# Designing a minibinder for a GCN5-like acetyltransferase

A phenylalanine on one of the target's helices is the landmark of this site, and two helices of the starting 63-residue minibinder closed around it. The target is a GCN5-like N-acetyltransferase from Hoyosella, possibly a single domain of it. Structures and outcomes alike came from computer prediction, not from an assay.

Target sequence: MWAIRPVQDADSEQLIALIGACWSEFPGCILDVDLEEQWLRAPAAAYAAFGGAFWVADDEGMILGSSGFRPSLASLAEIKGVYVAASARRHGLATVLVKQAEQSALDAGYTGVQAWSDTRFTGAHNLYARLGYARTGRSRDLHDISHSTEIEFAKEL

Starting binder: MDHISPATYRRLVQAILEALDAGTEEAREEARRFFLEQGVSPEEFEALWDMVAYYYEHDRSSF

Computed backbone of the complex, before any changes:
Amino acid sequence: MWAIRPVQDADSEQLIALIGACWSEFPGCILDVDLEEQWLRAPAAAYAAFGGAFWVADDEGMILGSSGFRPSLASLAEIKGVYVAASARRHGLATVLVKQAEQSALDAGYTGVQAWSDTRFTGAHNLYARLGYARTGRSRDLHDISHSTEIEFAKEL
Amino acid sequence: MDHISPATYRRLVQAILEALDAGTEEAREEARRFFLEQGVSPEEFEALWDMVAYYYEHDRSSF
Repeated sequence: MWAIRPVQDADSEQLIALIGACWSEFPGCILDVDLEEQWLRAPAAAYAAFGGAFWVADDEGMILGSSGFRPSLASLAEIKGVYVAASARRHGLATVLVKQAEQSALDAGYTGVQAWSDTRFTGAHNLYARLGYARTGRSRDLHDISHSTEIEFAKEL
Repeated sequence: MDHISPATYRRLVQAILEALDAGTEEAREEARRFFLEQGVSPEEFEALWDMVAYYYEHDRSSF
């Protein structure tokens, strides 16, 4: 049975494996940690330095999922890093993780959240809709090695 | 920045994000002035600016 806990820097290797496995399900999504995702080398330190919080679902030492928040524009908290291992999907874990990140943001004084989700991640889009997020109509191109376009979701807490 | 509350720290990060989004020297200088008002040295401002700018440009959003 998993428990939700704050990330530790020692979680680096398992988070890289988790995110890499998730991205491998989508054509063109490339994980290059040292080029584009260096926060994964020290994830607890990175989120603390940015003023956010990051959480993992730990099942007897195995990380099955993650989520977090960071300060963003317009006094919003950005929900980030929502990943769930394929073996742990369809058991409500993604919902629990997003709600943990939202509660963390609420505890930090935020009343609104946003999430940016790659256009390829239709499962995440459905999750945010079920959790009461609305598409704002905004999109952005990241100009990253994966050629990502993201769409914005937002919710009042 | 041991004298800065977590809430104030988040406001400092937010101020940098807003200045990066505006993309002007005037916005950067306004953020720097806010830091000084909070007792944060110019050196600490530059360090936090570089860190926030790096993550602002490189982190992919969640699924």

Each variant was built on the incumbent, the best design so far, and compared with it. Target residues are labelled as such; all others are the binder's.

## The helical face and the tail

The first variant combined R11A and Y55F. Arg11 had no lasting contact, while Tyr55, on helix 3, rested against target Trp39 and Phe50. Predicted affinity stayed about level, and the starting design remained the incumbent. Phe55 kept both partners and added target Ala46, so the ring seemed sufficient at this stage.

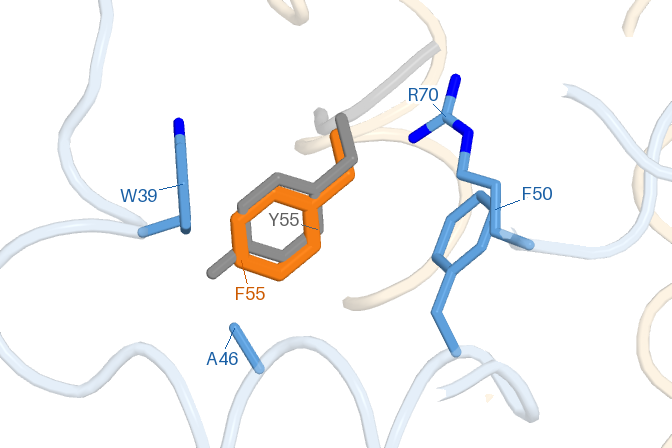
Y55F beside target Trp39, Ala46, Phe50 and Arg70, with the old side chain gray, the new one orange and target residues blue. In every panel, a dashed line is a polar contact in that particular model; the discussion ignores those that don't recur across predictions.

Next came L17F and S62A. Leu17, on helix 1, lay against target Phe50, Pro71 and Ser72, and the tail's Ser62 against target Lys80, Gly81 and Val82. The modelled interaction got weaker. No reliable pose emerged, so crowding by the larger ring at 17 is only a guess.

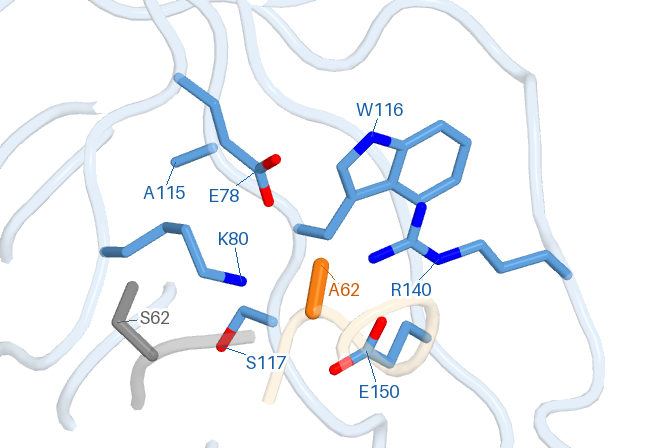
S62A, overlaid on the earlier pose, near target Glu78, Lys80 and Trp116.

L17R, D21E and F63G changed that same leucine, an aspartate touching target Leu73, and the terminal ring lying against target Phe26, Tyr83 and Phe121. Predicted affinity fell sharply, and the binder could not be placed with confidence. A charge in the leucine's largely nonpolar spot may have been costly, as may losing the ring.

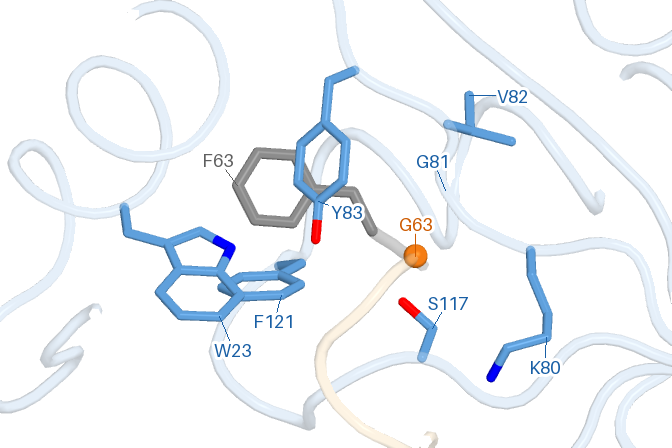
F63G, overlaid on the earlier pose, near target Val82, Tyr83 and Phe121.

Another variant joined Q14Y, D21E and D59Y. Gln14 hydrogen-bonded to target Ser75, Asp21 touched target Leu73, and Asp59 formed a salt bridge with target Arg70. The set was predicted to impair binding severely. The pose was uncertain, but tyrosine cannot supply the charge for that bridge, which is one plausible cause.

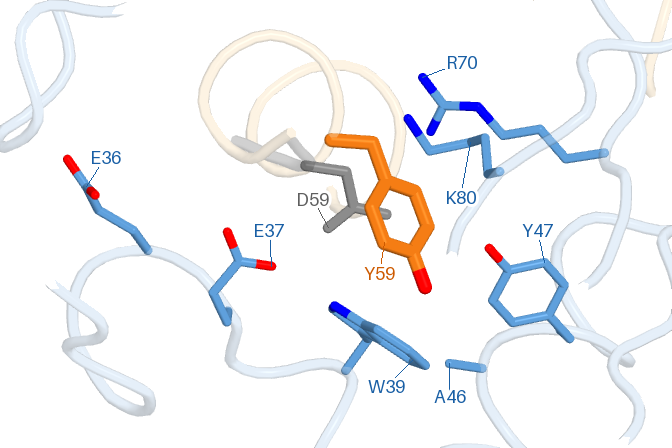
D59Y near target Trp39, Arg70 and Lys80.

V13W came with Y55F. Val13 was tucked against target Phe50 and Pro71, and Tyr55 against target Trp39 and Phe50. The modelled interaction became much weaker, with no dependable pose. Since Y55F had been tolerated earlier, the likelier cause was tryptophan's bulk in a space suited to valine.

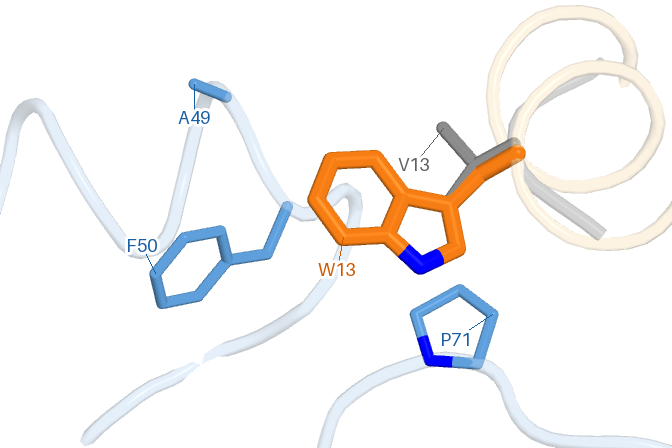
V13W beside target Ala49, Phe50 and Pro71.

R10M, V13R and D59E followed. Arg10 lay along target Gly51, Pro71, Ala108 and Tyr110, Val13 met target Phe50 and Pro71, and Asp59 paired with target Arg70. These substitutions were expected to hurt badly, and the placement was again unreliable. Arginine seems too long and polar for the valine's niche, though the three effects could not be separated.

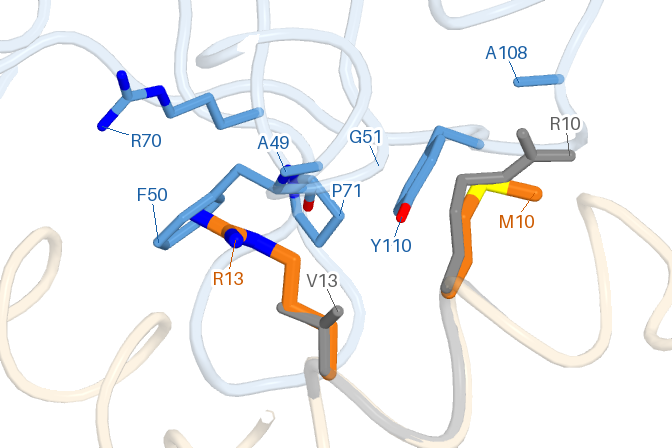
R10M and V13R, overlaid on the earlier pose, near target Phe50, Pro71 and Tyr110.

## Helix 3 and its neighbors

M51F was paired with S61G. Met51 touched target Ala49 and Phe50, while Ser61 hydrogen-bonded to target Glu78, Arg140 and Glu150. Predicted affinity increased, and this variant became the incumbent. Phe51 extended the contact to target Ala46, and Tyr55 gained a hydrogen bond to the backbone of target Trp39. Gly61 merely brushed target Glu150. Better coverage of the nonpolar patch probably mattered more than the lost serine bonds.

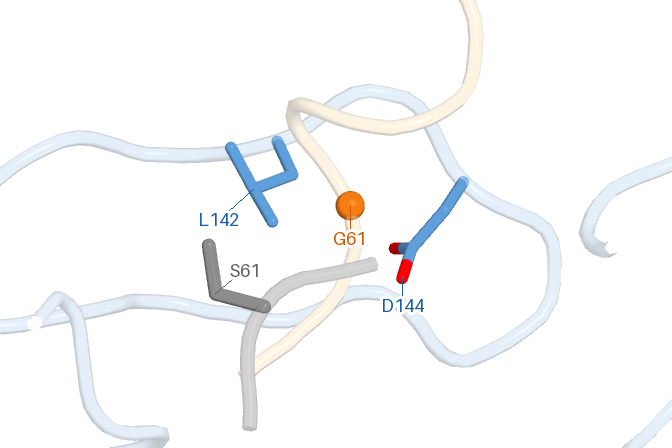
S61G, with the old binder overlaid on the new pose, near target Leu142 and Asp144.

F51M and Y55F then altered the ring covering target Ala46, Ala49 and Phe50, and the tyrosine bonded to target Trp39. The pair was predicted to impair binding. Met51 did not reach target Ala46, and Phe55, although it now touched target Arg70, had no hydroxyl for the backbone bond. Either loss could have contributed.

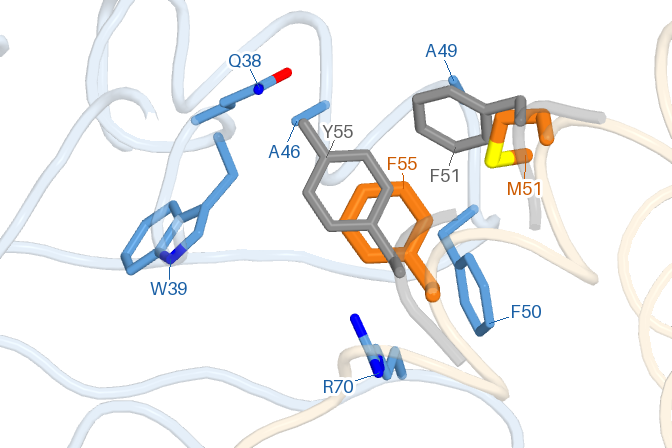
Y55F and F51M near target Trp39, Ala46, Ala49 and Phe50.

In the variant with Y9P and G61N, the outgoing Tyr9 had rested on target Ala49 and Gly51 and hydrogen-bonded to that alanine's backbone; Gly61 had grazed target Glu150. Predicted affinity dropped steeply. Pro9 only skimmed the surface, and Asn61 found no regular partner. Proline lacks a hydrogen-bond donor and may also have disturbed helix 1.

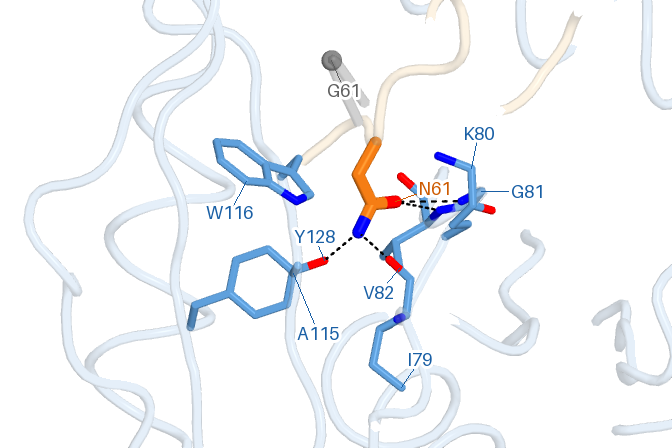
G61N, with the old binder overlaid on the new pose, near target Lys80, Val82 and Trp116.

Q14M and F51L replaced a glutamine now only loosely touching target Ser72, Ala74 and Ser75, and the ring over target Ala46, Ala49 and Phe50. The modelled interaction got far weaker. Met14 settled against target Ser75, but Leu51 reached only target Ala49. Val13 also left target Phe50, and Tyr55 lost its backbone bond, suggesting that the ring at 51 had supported its neighbors.

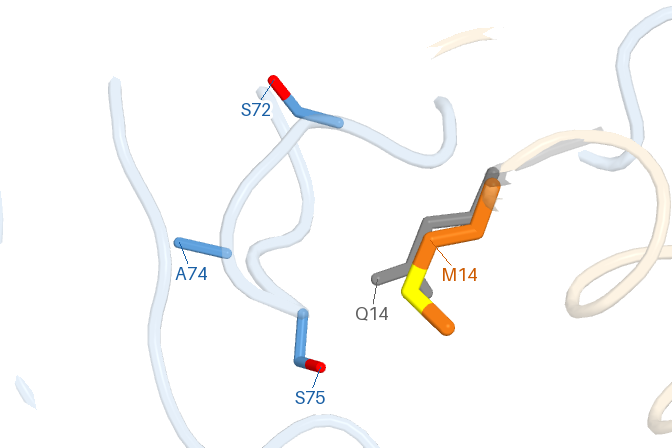
Q14M beside target Ser72, Ala74 and Ser75.

## The edges of the site and the tail

Q14H was combined with Y54R. Gln14 made only light contact around target Ser75, whereas Tyr54 hydrogen-bonded to target Gln38 and the backbone of target Leu35. This pair was predicted to improve binding, making it the new incumbent. His14 nestled against target Pro71, Ser72, Ser75 and Tyr110, bonding to the Ser72 backbone and to Tyr110. Glu18 also gained a bond to the backbone of target Ala74. Arg54 hardly met target Gln38, so the histidine, able both to pack and to hydrogen-bond, was the likelier contributor.

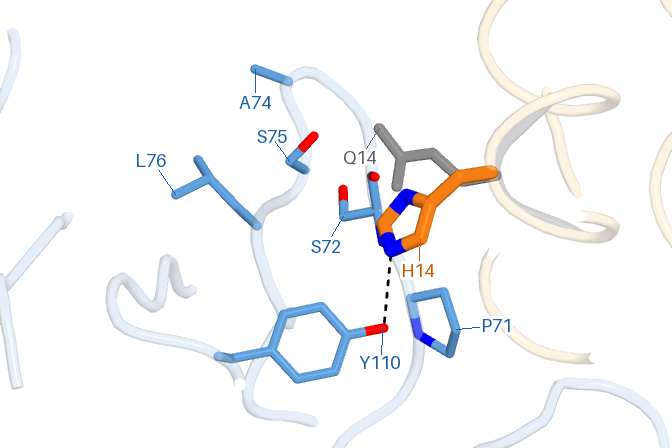
Q14H among target Pro71, Ser72, Ser75 and Tyr110.

Y9R and G61S changed the tyrosine bonded to target Ala49 and a glycine whose backbone now bonded to target Glu150. Predicted affinity was essentially unchanged, so the incumbent stayed. Arg9 reproduced the tyrosine's packing and backbone bond. Ser61 added bonds to target Glu78, Lys80 and Arg140 without net benefit, perhaps because such polar contacts largely replace bonds to water.

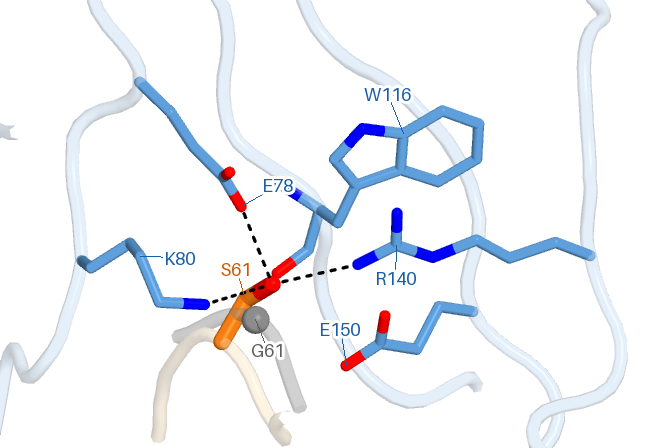
G61S near target Glu78, Lys80, Trp116, Arg140 and Glu150.

L48G and G61W involved a leucine just grazing target Ala49 and the glycine bonded to target Glu150. Together they were expected to hurt. The pose shifted, Gly48 had no stable contact, Trp61 barely reached target Asp141 and His143, and Val52 left target Phe50. Glycine may have loosened helix 3, or tryptophan may have displaced the tail.

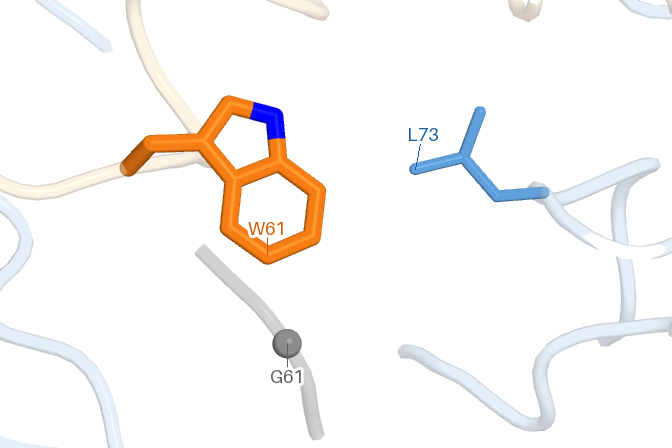
G61W, with the old binder overlaid on the new pose, shown with target Leu73.

## Along helix 1

Y9F, L17V and E18A came together. Tyr9 bonded to the backbone of target Ala49, Leu17 lay against target Pro71 and Ser72, and Glu18 touched target Leu73 and bonded to the backbone of target Ala74. Predicted affinity decreased greatly. Phe9 kept its packing, but both backbone bonds vanished, and the shorter Val17 traded target Pro71 for Leu73. These losses probably added up.

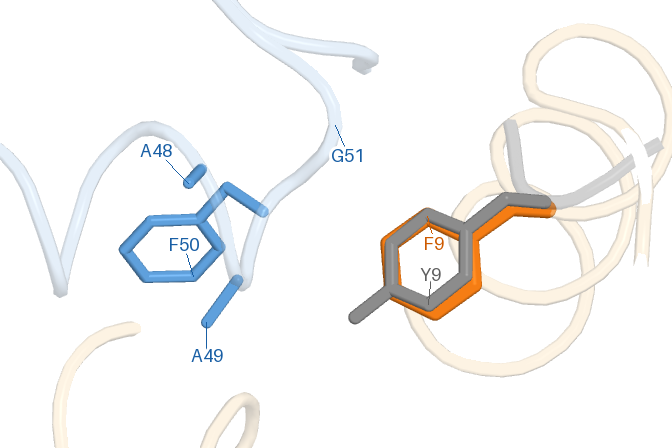
Y9F beside target Ala48, Ala49, Phe50 and Gly51.

Y9L and E18I made nonpolar replacements of the residues bonded to target Ala49 and Ala74. The modelled interaction weakened. Leu9 still covered target Ala49 and Gly51, while Ile18 scarcely touched target Leu73. Neither side chain could hydrogen-bond, and His14 moved toward target Leu73, losing its bond to target Tyr110. The polar groups may have helped hold helix 1 in position.

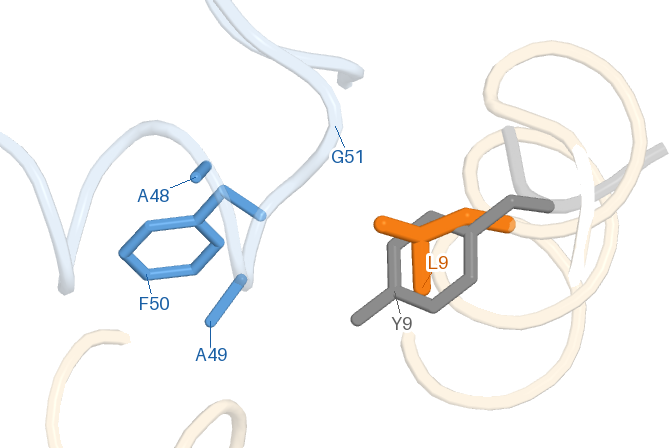
Y9L beside target Ala48, Ala49, Phe50 and Gly51.

## Helix 2, the tail and the rim

E30R changed a helix 2 residue with no regular target contact, and F63I changed the terminal ring, then against target Val82 and Tyr83. Predicted affinity held steady, and neither was kept. Arg30 stayed out of the interface, while Ile63 retained both contacts and added target Phe121. An aromatic ring appeared unnecessary there.

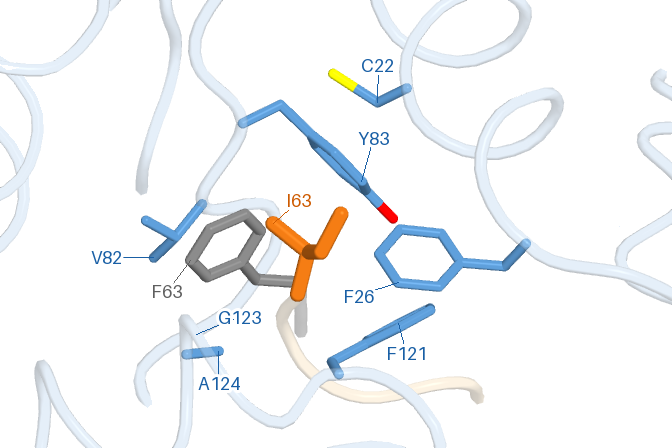
F63I near target Phe26, Val82, Tyr83 and Phe121.

Y9M and D21F replaced the tyrosine on target Ala49 and Gly51 and the aspartate beside target Leu73. They were predicted to impair binding. Met9 touched only target Ala49, without the hydrogen bond, and Phe21 found no partner beyond target Leu73. Val52 also lost target Phe50. The result fit a preference for a donor at 9, though that substitution was never tested alone.

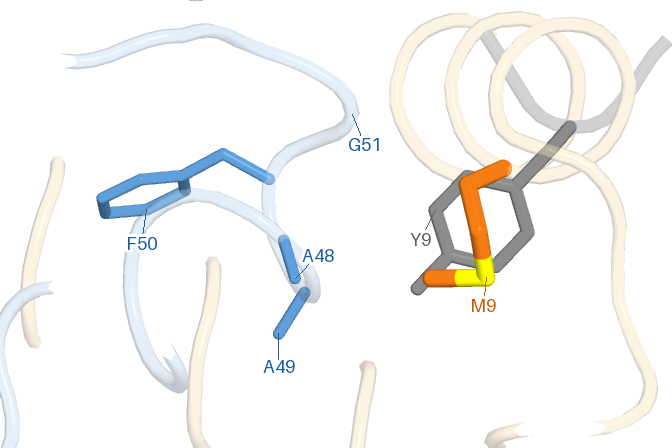
Y9M beside target Ala48, Ala49, Phe50 and Gly51.

V52I, H58R and F63M were introduced together. Val52 sat against target Phe50, His58 lightly touched target Leu142 and His143, and Phe63 met target Val82 and Tyr83. The modelled interaction got stronger, and the variant took over as incumbent. Ile52 stayed on target Phe50, Arg58 brushed target Glu36 and Leu142, Met63 had no persistent contact, and Arg54 now lay against target Gln38. A snugger isoleucine or a positive charge near the glutamate may have helped, but the contacts did not clearly explain the gain.

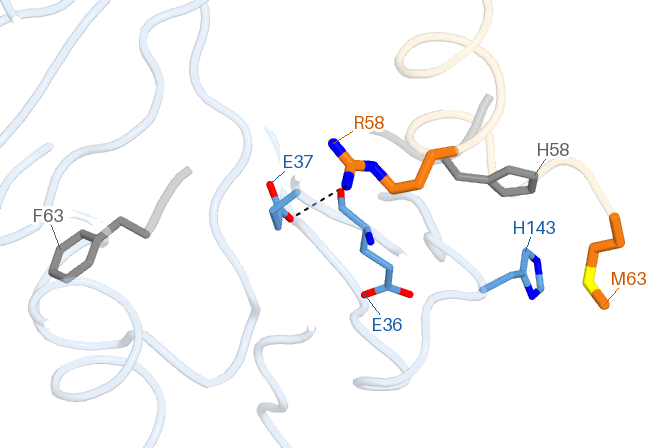
F63M and H58R, with the old binder overlaid on the new pose, near target Glu36, Glu37 and His143.

S41T and R54Y altered a loop serine away from the interface and the arginine now hydrogen-bonded to target Gln38. Predicted affinity barely moved, and the incumbent was retained. Thr41 made no lasting contact, and Tyr54 only skimmed target Leu35 and Gln38. This tolerance at 54 supported the inference that His14 had driven the earlier gain.

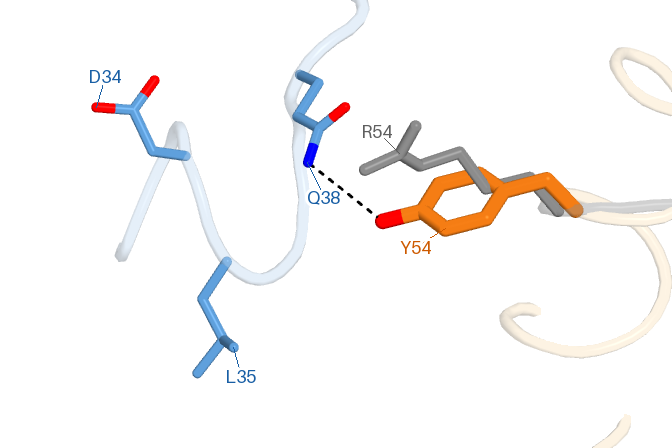
R54Y near target Asp34, Leu35 and Gln38.

## The resulting interface

The best design carried Q14H, M51F, V52I, Y54R, H58R, S61G and F63M. It was predicted to bind far better than the starting design, with a confidently modelled interface.

Final binder: MDHISPATYRRLVHAILEALDAGTEEAREEARRFFLEQGVSPEEFEALWDFIARYYERDRGSM

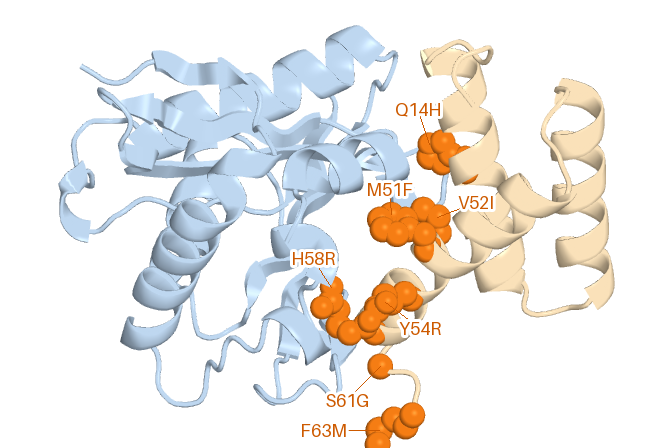
The final complex, with the target pale blue, the binder pale orange and side chains that differ from the start as orange spheres.

The predictions favored a close nonpolar fit around target Phe50: compact valine at 13, phenylalanine at 51, isoleucine or valine at 52, and an aromatic ring at 55, preferably tyrosine for its bond to target Trp39. Along helix 1, they favored a long hydrogen-bond donor at 9, either tyrosine or arginine, for the backbone of target Ala49, and histidine at 14 between target Ser72 and Tyr110. Arg10, Leu17, Glu18 and the Asp59 salt bridge to target Arg70 looked worth keeping. Position 54 and the last tail residue were more permissive, and extra hydrogen bonds at 61 brought no evident gain.

Because substitutions always came in groups, the warnings are inferences. The predictions disfavored bulk or charge at 13, replacing Leu17, a nonaromatic side chain at 51, glycine at 48 paired with tryptophan at 61, and nonpolar replacements that remove the hydrogen bonds at 9 and 18.